Biochemist: Which surface of the target does this binder cover? The target is an Actinomycetes protein containing a co-chaperone DjlA N-terminal domain.

Its sequence is: MIFYTDEESRTLRTAVYGAMLLVSHADPGPVLEERFAGLRALTHLSHDLRVVLGAARPSVPAGTDEEIEPVVLEALRSTMKTLAARSPEDAASFPRAVLAICREVAEADGVVVDAEDAMVARIEGALVI

The starting 63-residue minibinder is: RRRRRRFRERLERLVRRFRRAGLTRTEKMQIFFEIAYEVFRNEDDLDLDGEDLFEIVEEILAA

The two are predicted to dock like this:
Amino acid sequence: MIFYTDEESRTLRTAVYGAMLLVSHADPGPVLEERFAGLRALTHLSHDLRVVLGAARPSVPAGTDEEIEPVVLEALRSTMKTLAARSPEDAASFPRAVLAICREVAEADGVVVDAEDAMVARIEGALVI
Amino acid sequence: RRRRRRFRERLERLVRRFRRAGLTRTEKMQIFFEIAYEVFRNEDDLDLDGEDLFEIVEEILAA
């Protein structure tokens, strides 16, 4: 089992939850219970990373989407650097898992709008080392 | 046994919170993230994998 520092863990939680939040906010419609399918997609994360999510209560960035997006994208970039240094296996799989999670969030209500697609593309860009 | 019942009780409280009127989008998403936290903090202790725990979540949501 790979252990991450408290700071690395907080950054990873910000990256994952923040990405989901940004994609959800890109669609102005109501948050429907159908979005629980996106939540179950978190099981695509490796066991070590799921342990990190379970280690502390979630705390999402506060502010407008404009204020939150740069924080989340930087958390994604920082997490990729951390994984590359500590777990090459997770560095390879984490981008796929995050994108799958974000796509499930975007598709949960059956309609993917252009704003959601654009947000997913920016998240994908942050996952490139 | 007692851990599984407490897990279910905590999830039921979170779902009741999610269903309250007047919540913002961010507040609803925070509750979703708290549900994920509950699943992952209990995955090893309950001797169930995350899929099994999310099935319990889905049962509560369908009720």

Structural biologist: It covers helices and loops from target Tyr17 to Val60, where hydrophobic patches lie among charged side chains. The binder's second and third helices make most of the contacts. All structures and outcomes here are computed, not measured. Each candidate is compared with the reference, the best design so far.

Biochemist: Is F18M+E51R a predicted gain or loss for binding?

Structural biologist: Seemingly neither. Binder Met18 loses phenylalanine's contacts with target Val31 and Glu33. Binder Arg51 still touches target Thr43 but gives up glutamate's salt bridge to target Arg40. Those interactions appear dispensable here, and the start remains the reference.

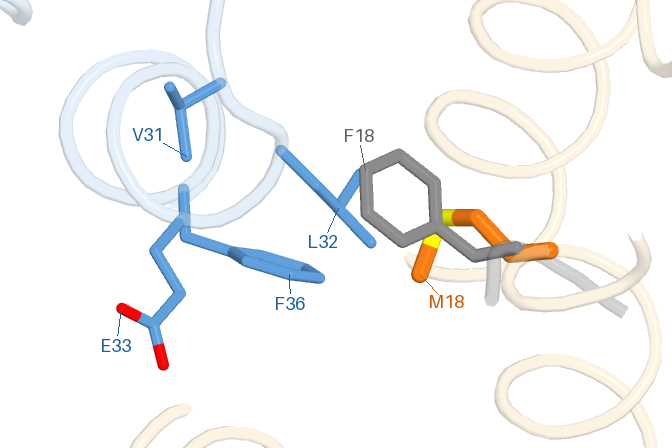
F18M is shown near target Val31, Glu33 and Phe36, with the old side chain gray, the new one orange and target residues blue. Dashes in these pictures mark polar contacts in a single prediction; the text counts only contacts that most of the models share.

Biochemist: Does F18L+F33Y make a better binder in the model?

Structural biologist: No, it's no different. Binder Tyr33 keeps an aromatic ring against target Tyr17, Met20, Pro58 and Val60, and adds a hydrogen bond to the target's Leu21 backbone. Binder Leu18 makes no lasting contact, and binder Arg19 loses its salt bridge to target Glu33.

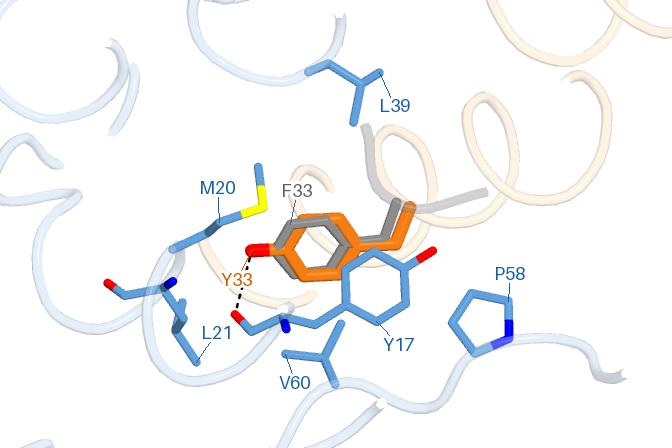
F33Y is shown among target Tyr17, Met20, Leu21, Pro58 and Val60.

Biochemist: Is A36L+G50P a predicted improvement over the reference?

Structural biologist: No, it's on par. Where alanine and glycine only graze the surface, binder Leu36 reaches target Tyr17 and Leu42, and binder Pro50 meets target Thr43 and Arg50. Contacts lost elsewhere, with target Leu39 and Pro58, may offset that packing.

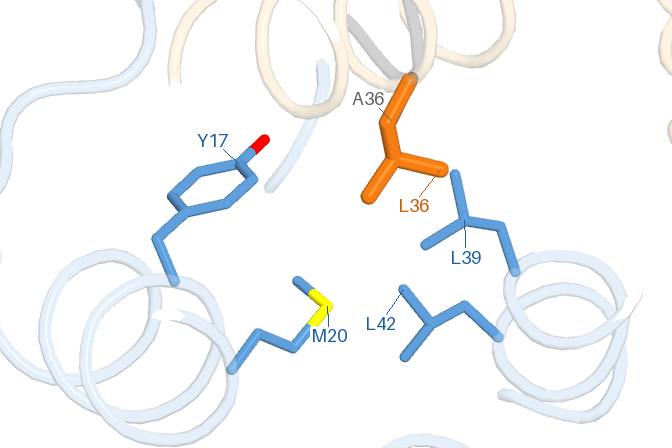
A36L is shown beside target Tyr17, Met20, Leu39 and Leu42.

Biochemist: Would F18Y+L61A be expected to mature affinity?

Structural biologist: No, predicted affinity stays flat. Binder Tyr18 fails to keep phenylalanine's contacts, while binder Ala61 touches target Phe36 as leucine does. Binder Arg19 loses its salt bridge and binder Arg25 some hydrogen bonds to the target backbone, at no evident cost.

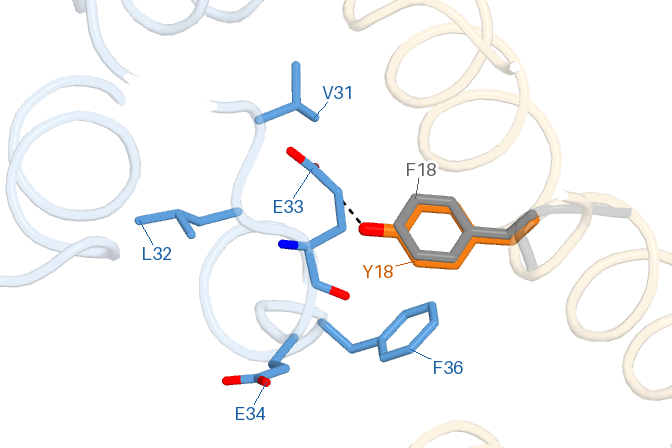
F18Y is shown near target Val31, Glu33 and Phe36.

Biochemist: Does the model call R19Q+Q30E a gain or a loss?

Structural biologist: A wash. Binder Gln19 replaces the salt bridge to target Glu33 with a hydrogen bond, perhaps an adequate substitute. Binder Glu30, lacking glutamine's amide donor, loses the hydrogen bond to the target's Pro58 backbone.

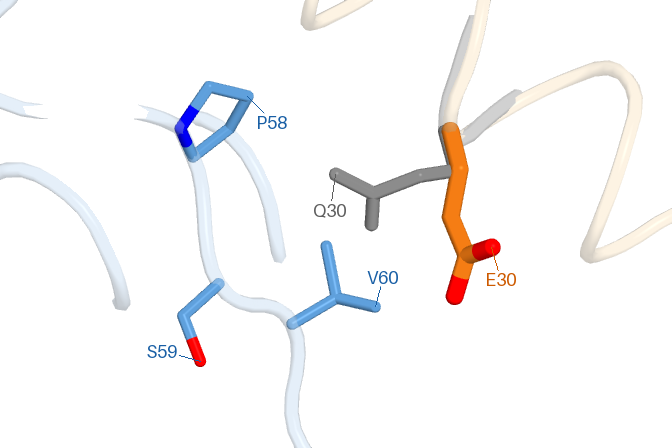
Q30E is shown beside target Pro58, Ser59 and Val60.

Biochemist: Does G50P+V57A improve predicted binding?

Structural biologist: Yes, it does, and both edits enter the reference. In the binder's third helix, Pro50 rests against target Thr43, and Ala57 meets target Phe36, which valine does not steadily reach. Proline may stiffen the helix's start, and the smaller alanine may let it settle closer. Since G50P brings no net gain alongside A36L, I can't credit proline alone.

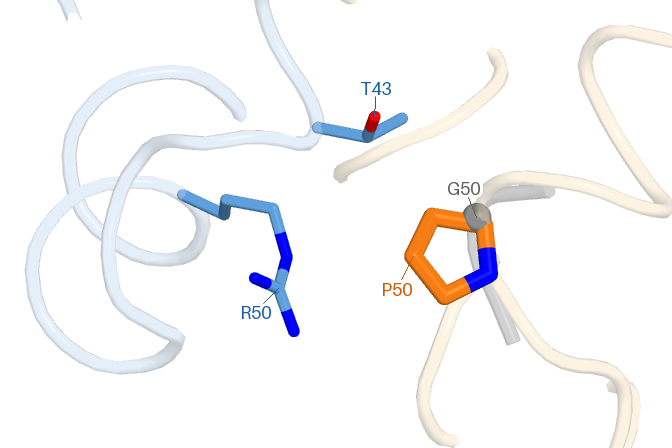
G50P is shown with target Thr43 and Arg50.

Biochemist: Is E51N+E58L a computed improvement on that new reference?

Structural biologist: No, it's level. Binder Asn51 stays against target Thr43 without the hydrogen bond. Binder Leu58 gives up a salt bridge to target Arg40 and lies against target Phe36 and Ala37, possibly an even trade of charge pairing for hydrophobic contact.

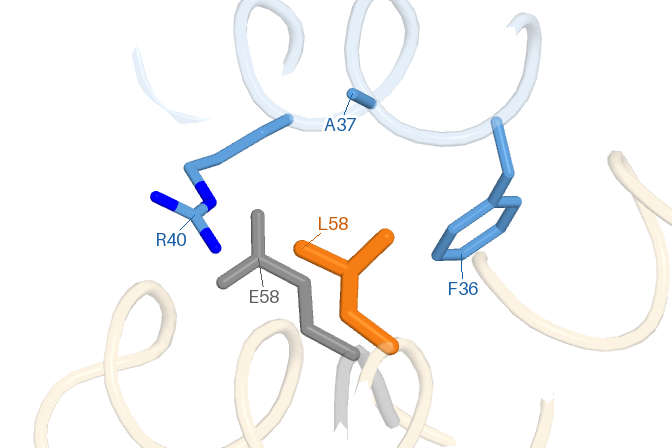
E58L is shown with target Phe36, Ala37 and Arg40.

Biochemist: Would M29I+E55D count as affinity-maturing in the model?

Structural biologist: Yes, predicted affinity rises, and this candidate becomes the reference. Binder Ile29 covers the same target residues as methionine: Leu21, Ser24 and Val31. Binder Asp55 forms a salt bridge with target Arg40, which the longer glutamate only brushes. A better-placed charge, the less flexible isoleucine, or both could be responsible.

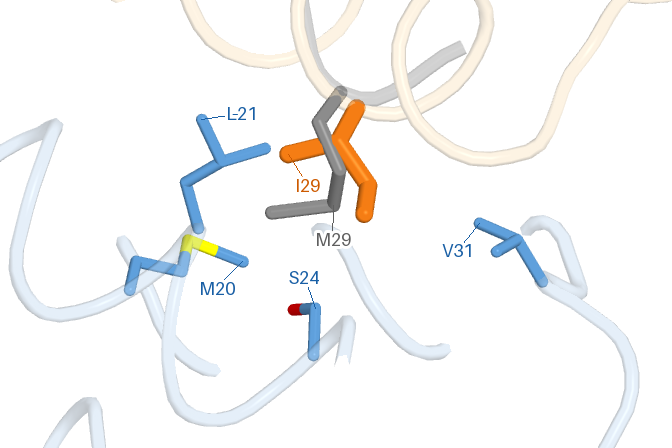
M29I is shown against target Leu21, Ser24 and Val31.

Biochemist: Is V15I+E51Q a predicted gain or loss?

Structural biologist: Seemingly a loss. Binder position 15 has no stable target contact with either side chain. Binder Gln51 adds hydrogen bonds to target Arg40 and Thr43, while binder Phe18 and Phe32 lose touch with target Glu33. The contacts don't clearly explain the decline.

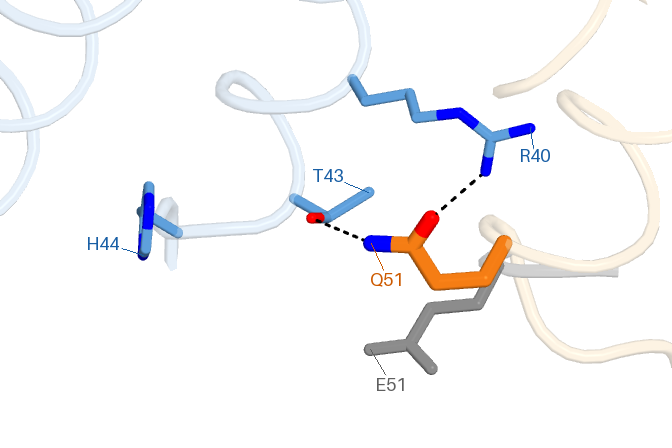
E51Q is shown near target Arg40, Thr43 and His44.

Biochemist: Is I35K+E43M expected to make a better binder?

Structural biologist: No, a far worse one, with no reliable predicted placement on the target. In the reference, binder Ile35 leans on target Phe36, and binder Glu43 pairs with target Arg50. Putting a charge against an aromatic patch and removing a salt bridge could each hurt, but there are no trustworthy new contacts to inspect.

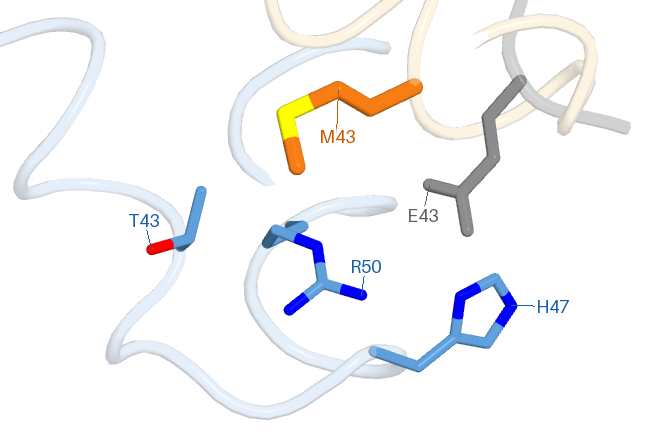
E43M is shown with target Thr43, His47 and Arg50.

Biochemist: Does D55A+L61F improve on the reference's predicted binding?

Structural biologist: No, it's a step backward. Binder Ala55 loses the salt bridge to target Arg40. Binder Phe61 keeps leucine's contact with target Phe36 but not target Glu33. This fits a useful role for the aspartate, although the bulkier ring may share the blame.

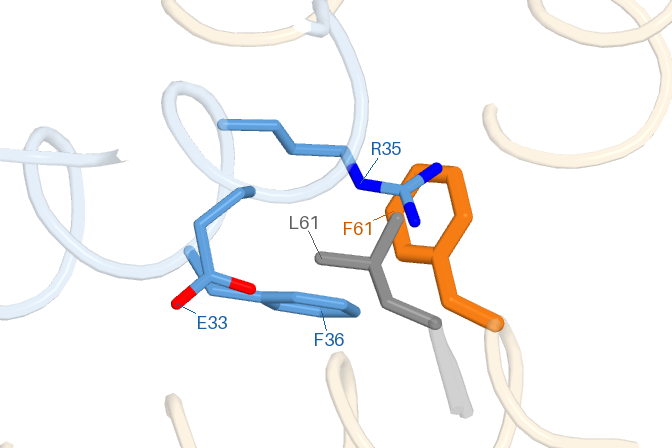
L61F is shown beside target Glu33, Arg35 and Phe36.

Biochemist: Would E51P+F54Y be expected to mature affinity?

Structural biologist: No, it sharply erodes predicted affinity. Binder Pro51 loses the backbone hydrogen bond to target Arg40 and the contact with target Thr43. Binder Tyr54 keeps target Leu39 and Thr43 but loses target Phe36 and Arg40. Consecutive prolines may distort the helix, or the added hydroxyl may fit poorly.

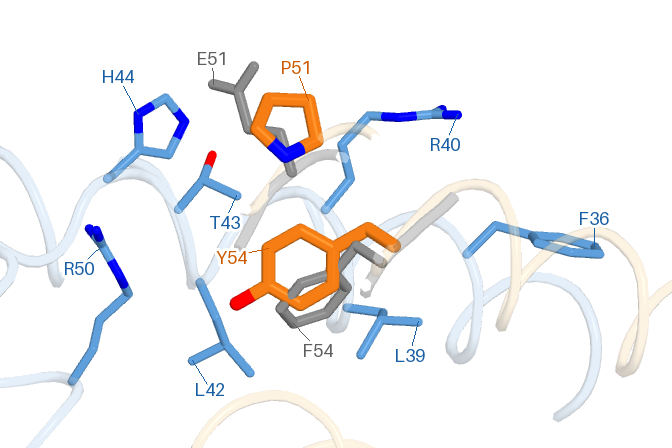
F54Y and E51P are shown with target Phe36, Leu39, Arg40 and Thr43.

Biochemist: Is F33L+A57Y a modelled gain or loss?

Structural biologist: Seemingly a large loss. Binder Leu33 retains target Tyr17, Met20 and Pro58 but no longer reaches target Val60. Binder Tyr57 loses alanine's contact with target Phe36. Leucine may underfill one site while tyrosine crowds the other, though their effects can't be separated.

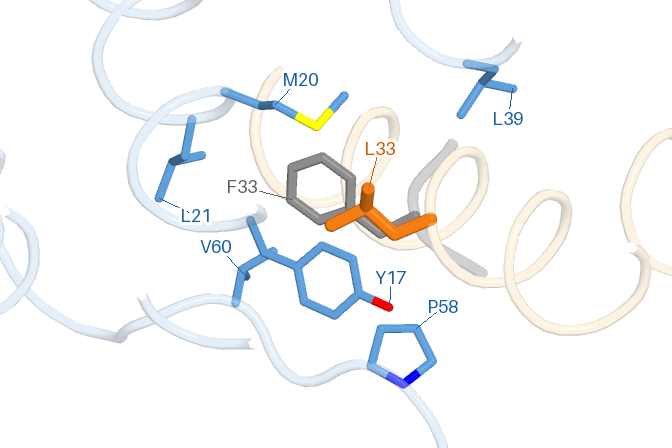
F33L is shown among target Tyr17, Met20, Pro58 and Val60.

Biochemist: Does F18Q+L61A make a better binder in the model?

Structural biologist: No, a worse one. Binder Gln18 lets go of target Val31 and Glu33, and binder Ala61 keeps target Phe36 but loses Glu33. The similar F18Y+L61A is neutral in the starting design, so the difference may lie in glutamine or in the changed reference.

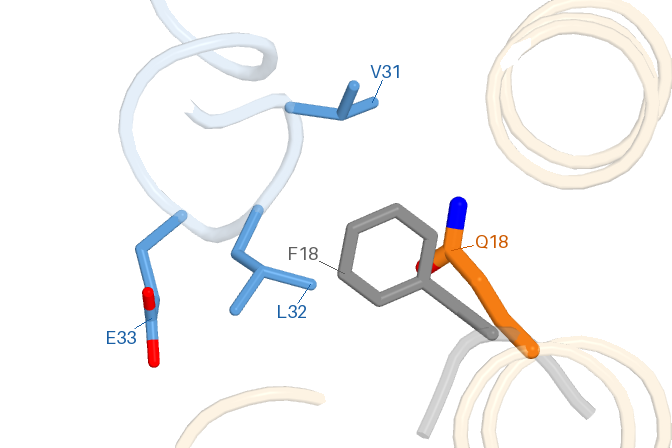
F18Q is shown near target Val31, Leu32 and Glu33.

Biochemist: Is I29M+F32L a predicted improvement?

Structural biologist: No, it's a setback. The restored binder Met29 touches the same residues as isoleucine. Binder Phe32 spans target Val31, Glu33, Arg35 and Phe36, whereas leucine meets only target Leu39. Losing that broad ring is a plausible cause, but the reversion may matter too.

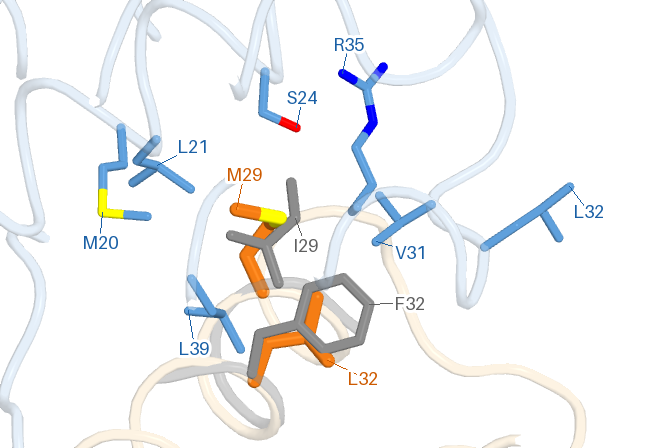
F32L and I29M are shown with target Leu21, Ser24, Val31, Arg35 and Leu39.

Biochemist: Would P50S+A57S be expected to raise affinity?

Structural biologist: No, computed affinity falls steeply. Binder Ser50 only skims target Thr43 and Arg50, where proline sits against both. Binder Ser57 still meets target Phe36, but brings a polar hydroxyl to a nonpolar ring. Lost rigidity and poorer hydrophobic packing may both contribute.

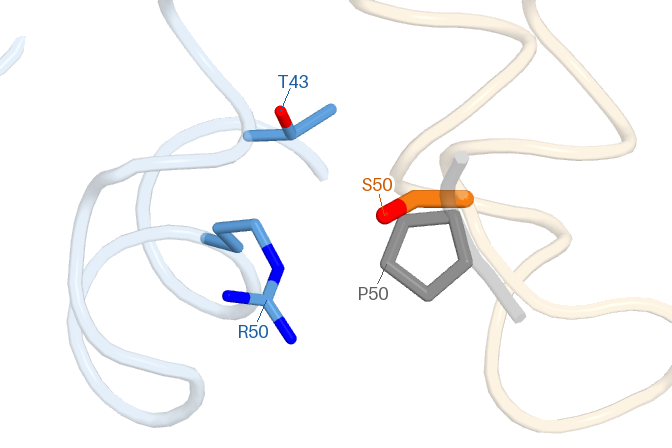
P50S is shown with target Thr43 and Arg50.

Biochemist: Which design comes out best overall?

Structural biologist: The one carrying M29I+G50P+E55D+V57A. It is predicted to bind far better than the start, with a confidently modelled interface.

Its sequence is: RRRRRRFRERLERLVRRFRRAGLTRTEKIQIFFEIAYEVFRNEDDLDLDPEDLFDIAEEILAA

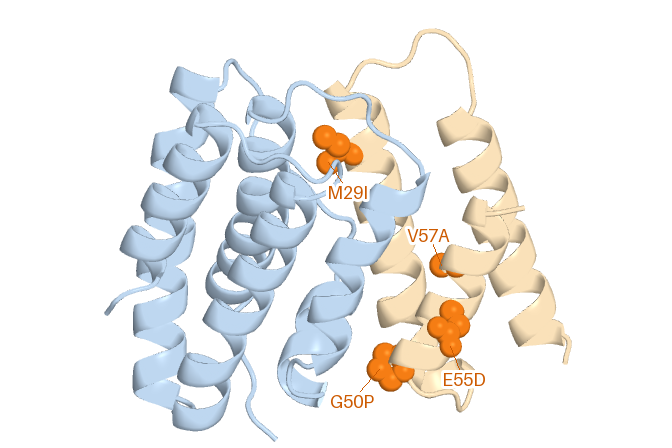
The final complex shows the target in pale blue, the binder in pale orange and side chains that differ from the start as orange spheres.

Biochemist: So what does this target want from a binder?

Structural biologist: The predictions favor a hydrophobic face on the binder's second helix: Ile29 against target Leu21 and Val31, aromatic Phe32 and nonpolar Ile35 against target Phe36, and aromatic Phe33 between target Tyr17 and Val60. Binder Tyr37 and Phe40 extend that face, and binder Arg25 hydrogen-bonds to the target backbone, though no edit tests those three.

On the binder's third helix, they favor rigid Pro50 by target Thr43, with Phe54 and small Ala57 against target Phe36. Acidic side chains complete the fit, with binder Glu43 pairing with target Arg50 and binder Asp55 with target Arg40. Binder positions 19, 30 and 58 appear more tolerant.

Because the edits come in pairs, the warnings do too. Above all, the predictions disfavor charging binder position 35 while removing the acid at 43, proline at 51 with tyrosine at 54, shrinking 33 while enlarging 57, and serines at both 50 and 57.